The binder covers a patch of the Lachnoclostridium lasso peptide biosynthesis B2 protein made of several strands, a connecting loop and parts of nearby helices. This surface mixes hydrophobic side chains with charged ones.

Target sequence: MKVFKRLQYFLKYNHHKCLTIQALYYCGVYRLCILLIPMKKLERFFGKAGLETDFKEDIMQSSYVRNVAQVVNRVSSKTPWESKCLVRALTIRRILSRHKIPTTLYLGVMKQEEELRAHAWIRCGSFYLSGGDGEGYAKVATYGTQYEM

Starting design, an 82-residue minibinder: MKIYEFEVDGVKILVVIGKDEDGNKVMYVVALDKDGKVLSVIKAKNGEIRAHFYKDKEDINKALYEIAYRYMVANNFKIEFE

Structure prediction before any mutation:
Amino acid sequence: MKVFKRLQYFLKYNHHKCLTIQALYYCGVYRLCILLIPMKKLERFFGKAGLETDFKEDIMQSSYVRNVAQVVNRVSSKTPWESKCLVRALTIRRILSRHKIPTTLYLGVMKQEEELRAHAWIRCGSFYLSGGDGEGYAKVATYGTQYEM
Amino acid sequence: MKIYEFEVDGVKILVVIGKDEDGNKVMYVVALDKDGKVLSVIKAKNGEIRAHFYKDKEDINKALYEIAYRYMVANNFKIEFE
């Protein structure tokens, strides 16, 4: 019993460290991409334009998905570079794509006084993973990922 | 100067892309009613996007946002996300 529990803790601890490293890496990579790549080319990282993944899809890895979101959101708040909403969404999309987990990335705008504010958020099934649920924002673009079964 | 024209539910939408007197790239997205009166304007310049809605119609404003986004991307306008 004690050995089995110790093994479980060891595997969980190392999994979190690996995920944290991935989050740091992709947050840095996508920050550079946003700074250096024109949006027209950058859209290759967003997914298939116009594809909205199923809200009711049974996500067999729902615990892992929630953990990825939690780790990326936590890590991005602590990086020495700015990790804005788009960076977080792209990082989550990339990590989940490695496990063929479909996501939907949204881009939206909100009018605040006379200025339009752009925002990005990401969803997996019924879970909104980062950037909130888009309340108050008008969607201007949708990008989804899909994988063969 | 480039001009594109669309129509959504009887409202004409113009996209005007050009340069101001200082050479800065500028885009306007303008909604006009059937009588040619300006309903809404979106202006994009130097990474800033400003909007005036003289008559607030949700469906038209959504179309303006989508059109503005698409043309800003196609013409390499800077878009800042929070």

All structures and binding changes here come from a computational model, not from measurement. Each candidate alters the binder and is compared with the parent, the best design so far.

The first candidate is L32I+A51V+E82Q. Binder Leu32 has no steady target contact. Strand residue Ala51 lies against target Lys111 and Leu116 and pairs backbones with Glu114. The binder's terminal Glu82 forms a salt bridge with target Arg117 and backbone hydrogen bonds with Cys85 and Ala118. How well does this candidate bind?

Prediction: Probably better, and it becomes the parent. Val51 keeps alanine's contacts, Ile32 stays off the interface, and Gln82 gives up the salt bridge and the Cys85 bond. Binder Tyr65 and Ala74 gain hydrogen bonds to target Lys111 and Lys40, respectively. Valine's preference for strands may help, but no change can be credited alone.

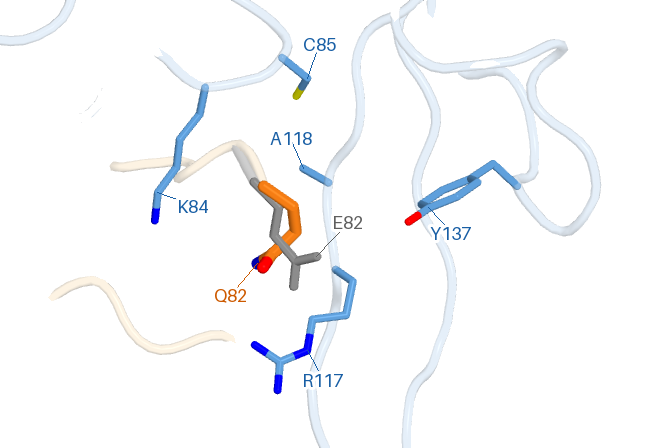
E82Q near target Cys85, Arg117 and Ala118, with the old side chain gray, the new one orange and target residues blue. Throughout, dashed lines are the polar contacts of just the one model drawn; the text follows the consensus of the predictions, so the two can differ.

E48P+R50D+V51T alters the binder strand where Glu48 sits near the like-charged target Glu115, Arg50 forms a salt bridge with it, and Val51 meets Lys111, Glu114 and Leu116. Is binding preserved, improved or reduced?

Prediction: Greatly reduced. Asp50 sits near target Glu114, Thr51 only grazes Lys111, and binder Ile49 loses its backbone pairing with Leu116. Proline and charge repulsion may both disturb the strand pairing.

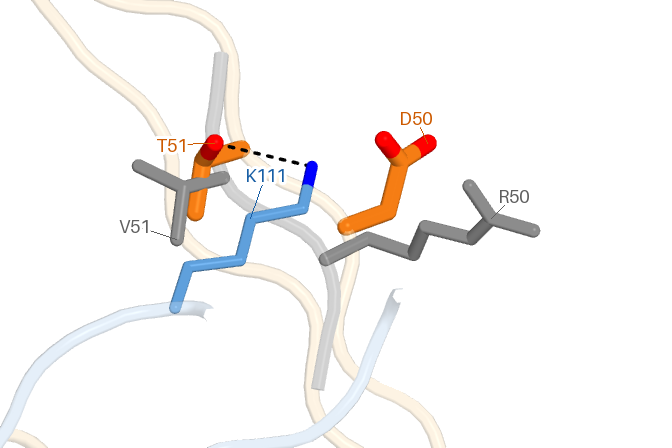
V51T and R50D near target Lys111, with the parent laid onto the candidate's pose.

V51F enlarges the binder residue resting on target Lys111 and Leu116 and bonded to the Glu114 backbone. Does it compromise binding relative to the parent?

Prediction: Yes, severely. Phe51 keeps the side-chain contacts but loses the backbone bond, and binder His52 no longer rests on Glu114. The ring is probably too bulky for the strands to stay close.

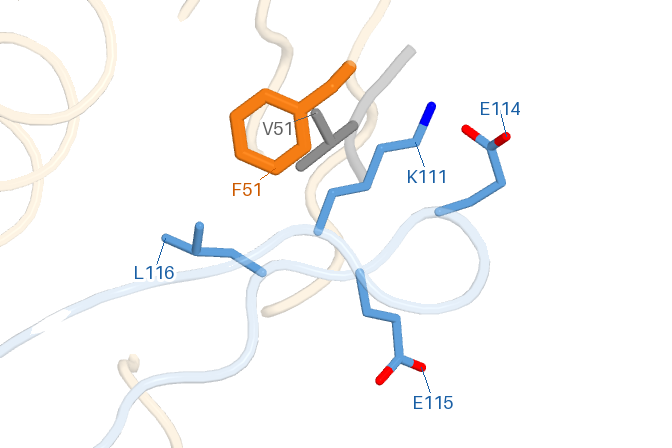
V51F beside target Lys111, Glu114, Glu115 and Leu116.

Next is A74I+I79L+F81L. Binder Ala74, on the helix, bonds through its backbone to target Lys40, and Ile79 brushes Ala118. Phe81, in the binder's tail, nestles among target Met39, Cys85, Leu86, Leu107, Ala118 and His119. Does this candidate strengthen or weaken binding?

Prediction: It weakens it. Ile74 loses the Lys40 bond, while Leu79 settles against Ala118. Leu81 picks up target Ala120 but no longer reaches Met39 or Leu107. Poorer filling of this pocket is a plausible, unisolated cause.

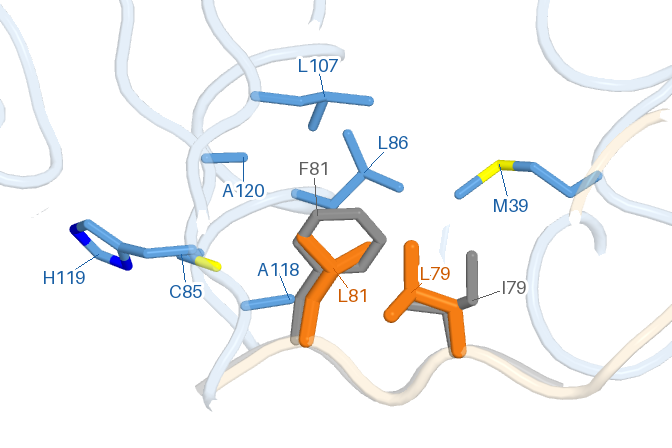
F81L and I79L among target Met39, Leu86, Leu107 and Ala118.

H52V replaces a binder strand histidine that leans on target Glu114 and hydrogen-bonds to it. How well does the binder hold afterwards?

Prediction: Probably far less well. Val52 makes no lasting target contact. A short hydrocarbon side chain cannot hydrogen-bond to a carboxylate, which likely leaves this end of the strand less secure.

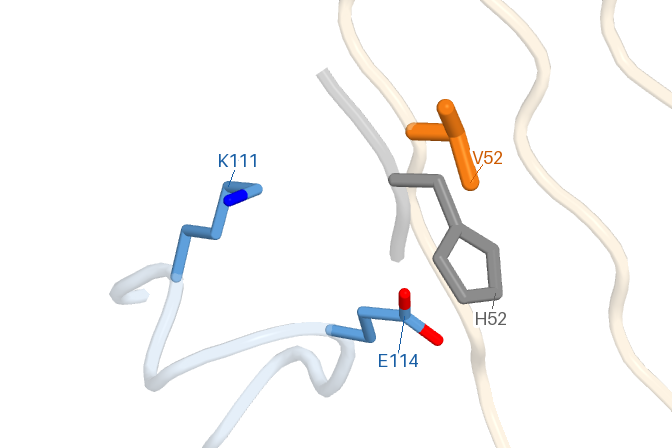
H52V near target Lys111 and Glu114.

E48N+V51I+Y69G changes binder Glu48, near target Glu115, and Val51, against Lys111 and Leu116. It also removes the helix's Tyr69 ring, which covers target Leu107 and Val140 and hydrogen-bonds to Glu43. Is binding preserved, improved or reduced?

Prediction: Sharply reduced, with no reliable placement on the target and so no contacts to interpret. Glycine both removes a large contact surface and tends to destabilize helices, making Y69G a suspect, though the other changes may contribute.

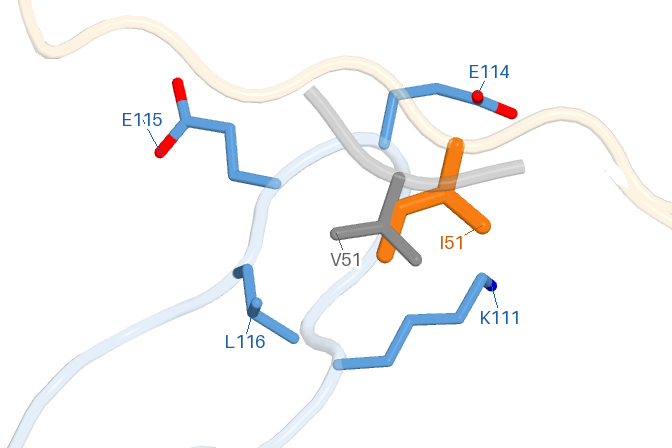
V51I beside target Lys111, Glu114, Glu115 and Leu116.

Q82E restores the binder's original terminal residue, where Gln82 lies along target Arg117 and pairs backbones with Ala118. Does it compromise binding?

Prediction: No, it roughly matches the parent, which stays. Glu82 keeps those contacts and adds a hydrogen bond to target Tyr137. Either side chain seems acceptable, suggesting that the earlier gain owes more to L32I, A51V or both.

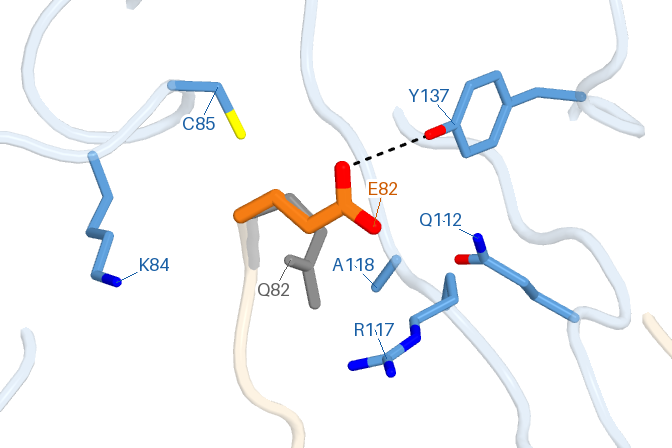
Q82E near target Arg117, Ala118 and Tyr137.

E48A removes the binder's negative charge beside target Glu115. Does this strengthen or weaken binding?

Prediction: Neither; it stays about the same. Ala48 has no steady target contact, so the repulsion probably costs little. The bond from binder Tyr65 to target Lys111 also disappears, which suggests it is dispensable.

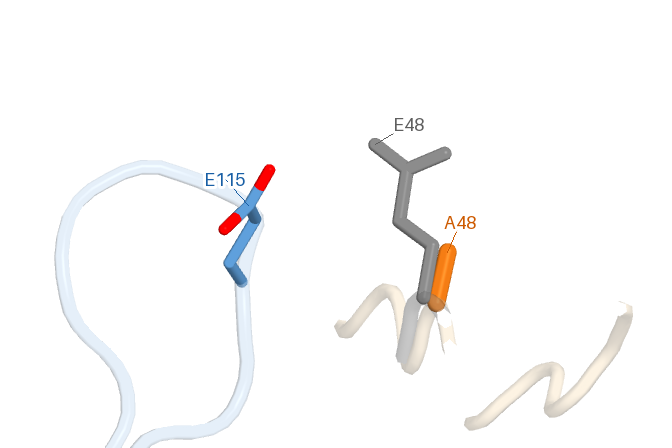
E48A beside target Glu115.

H52K+K57E+A74E changes binder His52, bonded to target Glu114, Lys57, in a loop without steady target contact, and Ala74, bonded to Lys40. How well does this candidate bind?

Prediction: Probably about as well as the parent. Lys52 only skims Glu114 and Glu57 stays off the interface, while Glu74 and binder Arg70 form salt bridges with target Lys40 and Glu43, respectively. Lysine may suit the acidic neighbor better than valine does, or gains may offset losses.

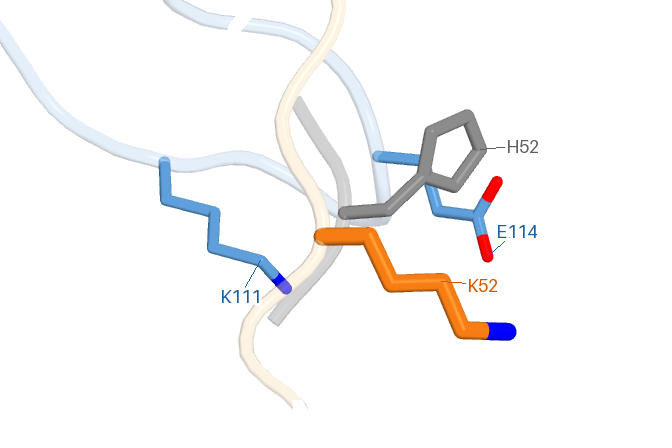
H52K near target Lys111 and Glu114.

V73L lengthens a binder helix residue that fits against target Met39 and Lys40. Is binding preserved, improved or reduced?

Prediction: Greatly reduced. Leu73 additionally reaches target Glu43, but neighboring binder Ala74 loses its bond to Lys40. The longer side chain may push the helix off its seat, so touching more of the target need not mean fitting better.

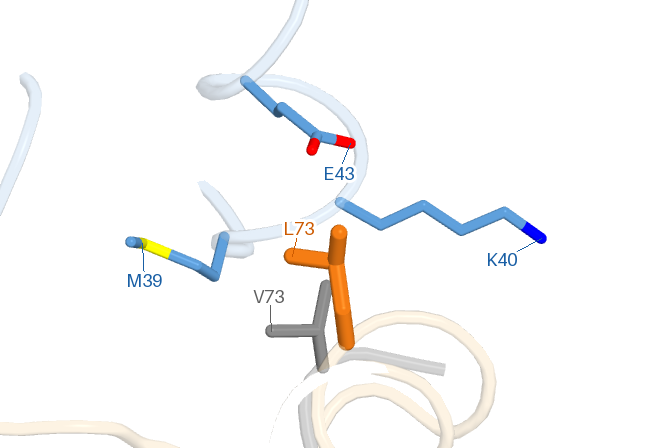
V73L against target Met39, Lys40 and Glu43.

In H52R+Y65I+E66D, binder His52 again starts out bonded to target Glu114. On the binder helix, Tyr65 covers target Val109, Leu116 and Ala138 and bonds to the Lys111 backbone, while Glu66 rests on Val140. Do these changes compromise binding?

Prediction: Yes, they do. Arg52 gains a salt bridge with Glu114, but Ile65 loses Ala138 and the hydrogen bond, and Asp66 scarcely reaches target Lys139 and Val140. The shorter helix side chains may cost more than the salt bridge returns.

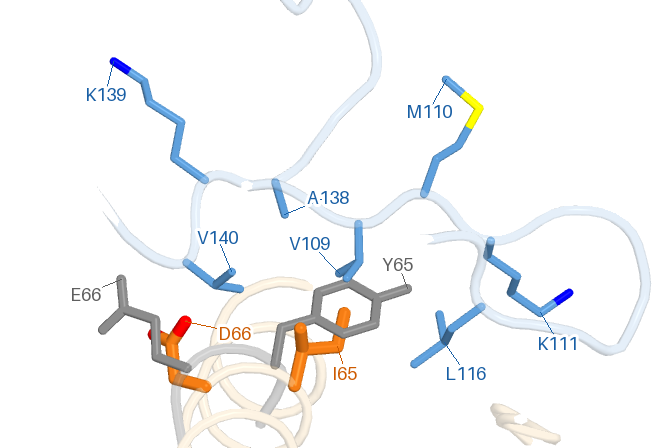
Y65I and E66D near target Val109, Lys111, Leu116, Ala138 and Val140.

F81D puts a carboxylate in place of the binder ring surrounded by target Met39, Leu86, Leu107 and their neighbors. Does it strengthen or weaken binding?

Prediction: It weakens it greatly, and the model cannot place the binder with confidence. Aspartate would leave much of this hydrophobic pocket empty and be costly to bury.

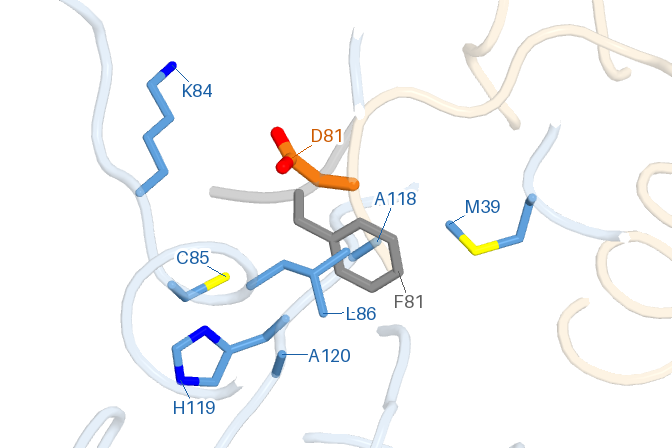
F81D laid onto the parent's pose, among target Met39, Cys85, Leu86 and Ala118.

F53Y adds a hydroxyl to the binder strand's ring that lies against target Lys111. How well does this candidate bind?

Prediction: Probably less well. Tyr53 has no steady target contact, and binder His52 stops resting on Glu114. The hydroxyl may favor a position away from the lysine's hydrocarbon stem.

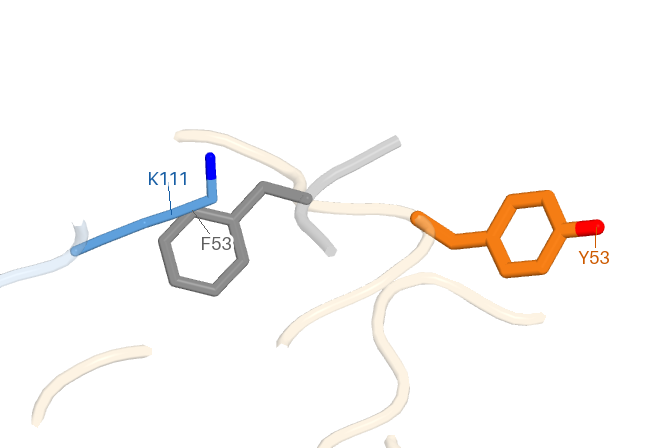
F53Y beside target Lys111.

F81Q offers a neutral, polar side chain where the binder's phenylalanine meets target Met39, Leu86 and Leu107. Is binding preserved, improved or reduced?

Prediction: Drastically reduced, again without a dependable pose. Charge alone is therefore unlikely to explain the aspartate result; the pocket appears to need hydrophobic bulk.

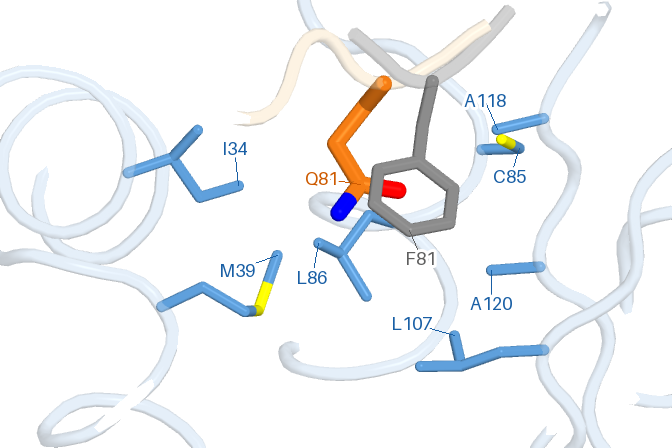
F81Q laid onto the parent's pose, among target Met39, Leu86, Leu107 and Ala118.

E66R reverses the charge of the binder helix residue resting on target Val140. Does it compromise binding?

Prediction: No, it improves it, and E66R is carried forward in the new parent. Arg66 still rests on Val140, while binder Tyr69 loses touch with Leu107. These contacts do not explain the gain, though arginine's length or charge may contribute.

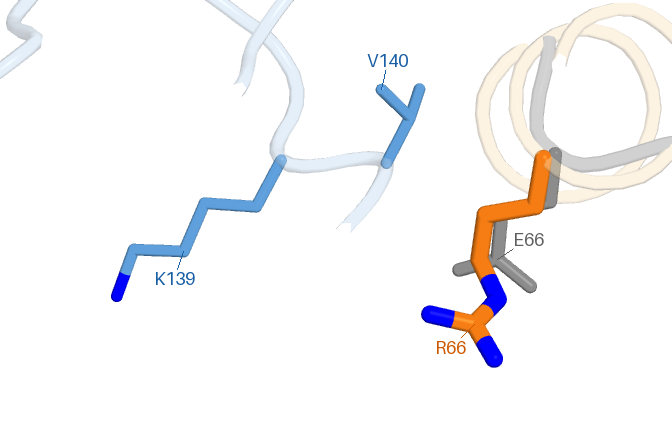
E66R beside target Lys139 and Val140.

K57S+K62Q+N76D changes binder Lys57 and Lys62, neither in steady contact with the target, and loop residue Asn76, which brushes target Pro38 and Lys40. Does this candidate strengthen or weaken binding?

Prediction: Neither; the parent stays. Ser57 remains off the interface, Gln62 meets target Ala138 and bonds to the Lys139 backbone, and Asp76 forms a salt bridge with Lys40. Such polar contacts may gain little over contact with water.

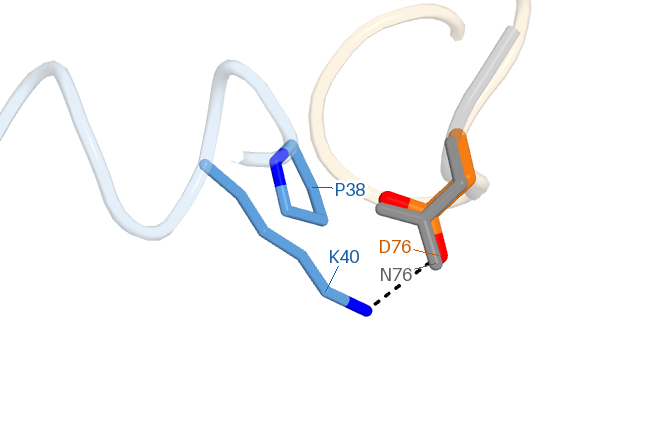
N76D near target Pro38 and Lys40.

A74E, now alone, adds charge where the binder's backbone bonds to target Lys40. How well does it bind?

Prediction: Probably about as well as before. Glu74 forms a salt bridge with Lys40 but sits near target Glu43, and binder Arg50 loses its bridge to Glu115. These effects may cancel.

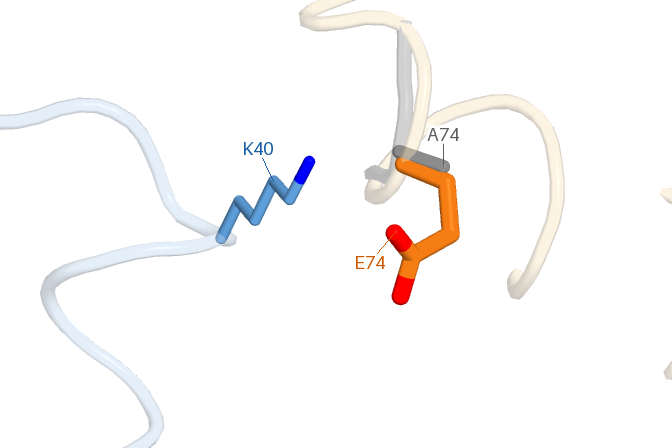
A74E beside target Lys40.

F53L swaps the binder ring against target Lys111 for a smaller hydrophobic group. Is binding preserved, improved or reduced?

Prediction: Preserved, without displacing the parent. Leu53 keeps the Lys111 contact. Considered alongside tyrosine, this suggests that a nonpolar side chain matters here more than an aromatic one.

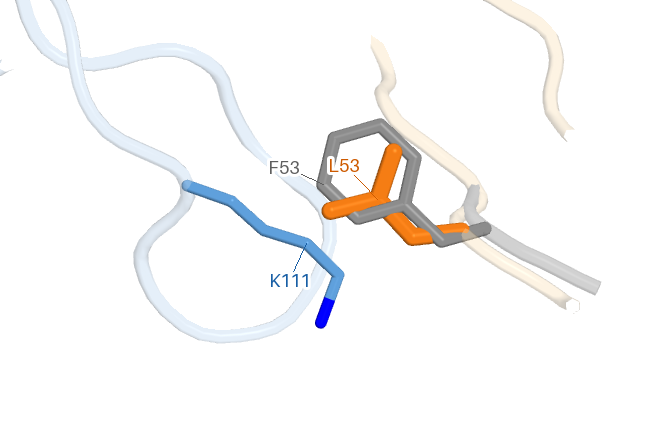
F53L beside target Lys111.

The best design overall carries L32I+A51V+E66R+E82Q. It has a confidently modelled interface and is predicted to bind better than the starting design.

Final sequence: MKIYEFEVDGVKILVVIGKDEDGNKVMYVVAIDKDGKVLSVIKAKNGEIRVHFYKDKEDINKALYRIAYRYMVANNFKIEFQ

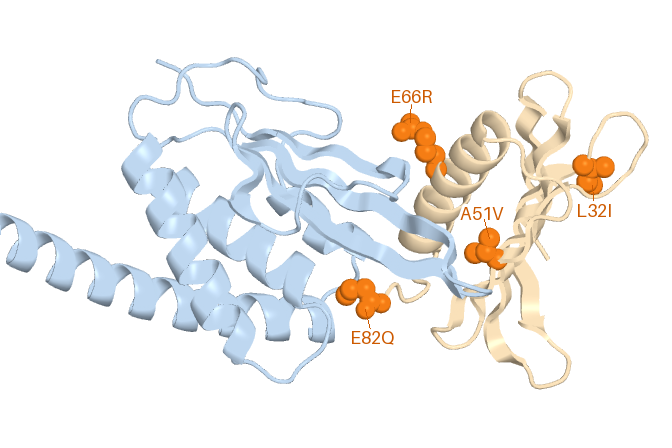
The final complex, with the target pale blue, the binder pale orange and side chains that differ from the start as orange spheres.

For this target, the predictions favor a large hydrophobic anchor at binder position 81, in the pocket formed by target Met39, Leu86, Leu107 and their neighbors. Phenylalanine fares best of those tried, and polar replacements are to be avoided. They also favor a binder strand whose Ile49 and Val51 pair backbones with target Leu116 and Glu114. Keep position 51 compact, position 52 polar, as with histidine, and position 53 nonpolar, with phenylalanine or leucine against target Lys111.

On the binder helix, the predictions favor valine over leucine at 73, against target Met39 and Lys40, and arginine at 66, over Val140. Tyr65 and Tyr69 are worth keeping to cover the target's hydrophobic strands, though both are tested only in combination with other changes. Binder positions 48, 74 and 82 tolerate some variation, and extra salt bridges to target Lys40 bring no clear predicted gain.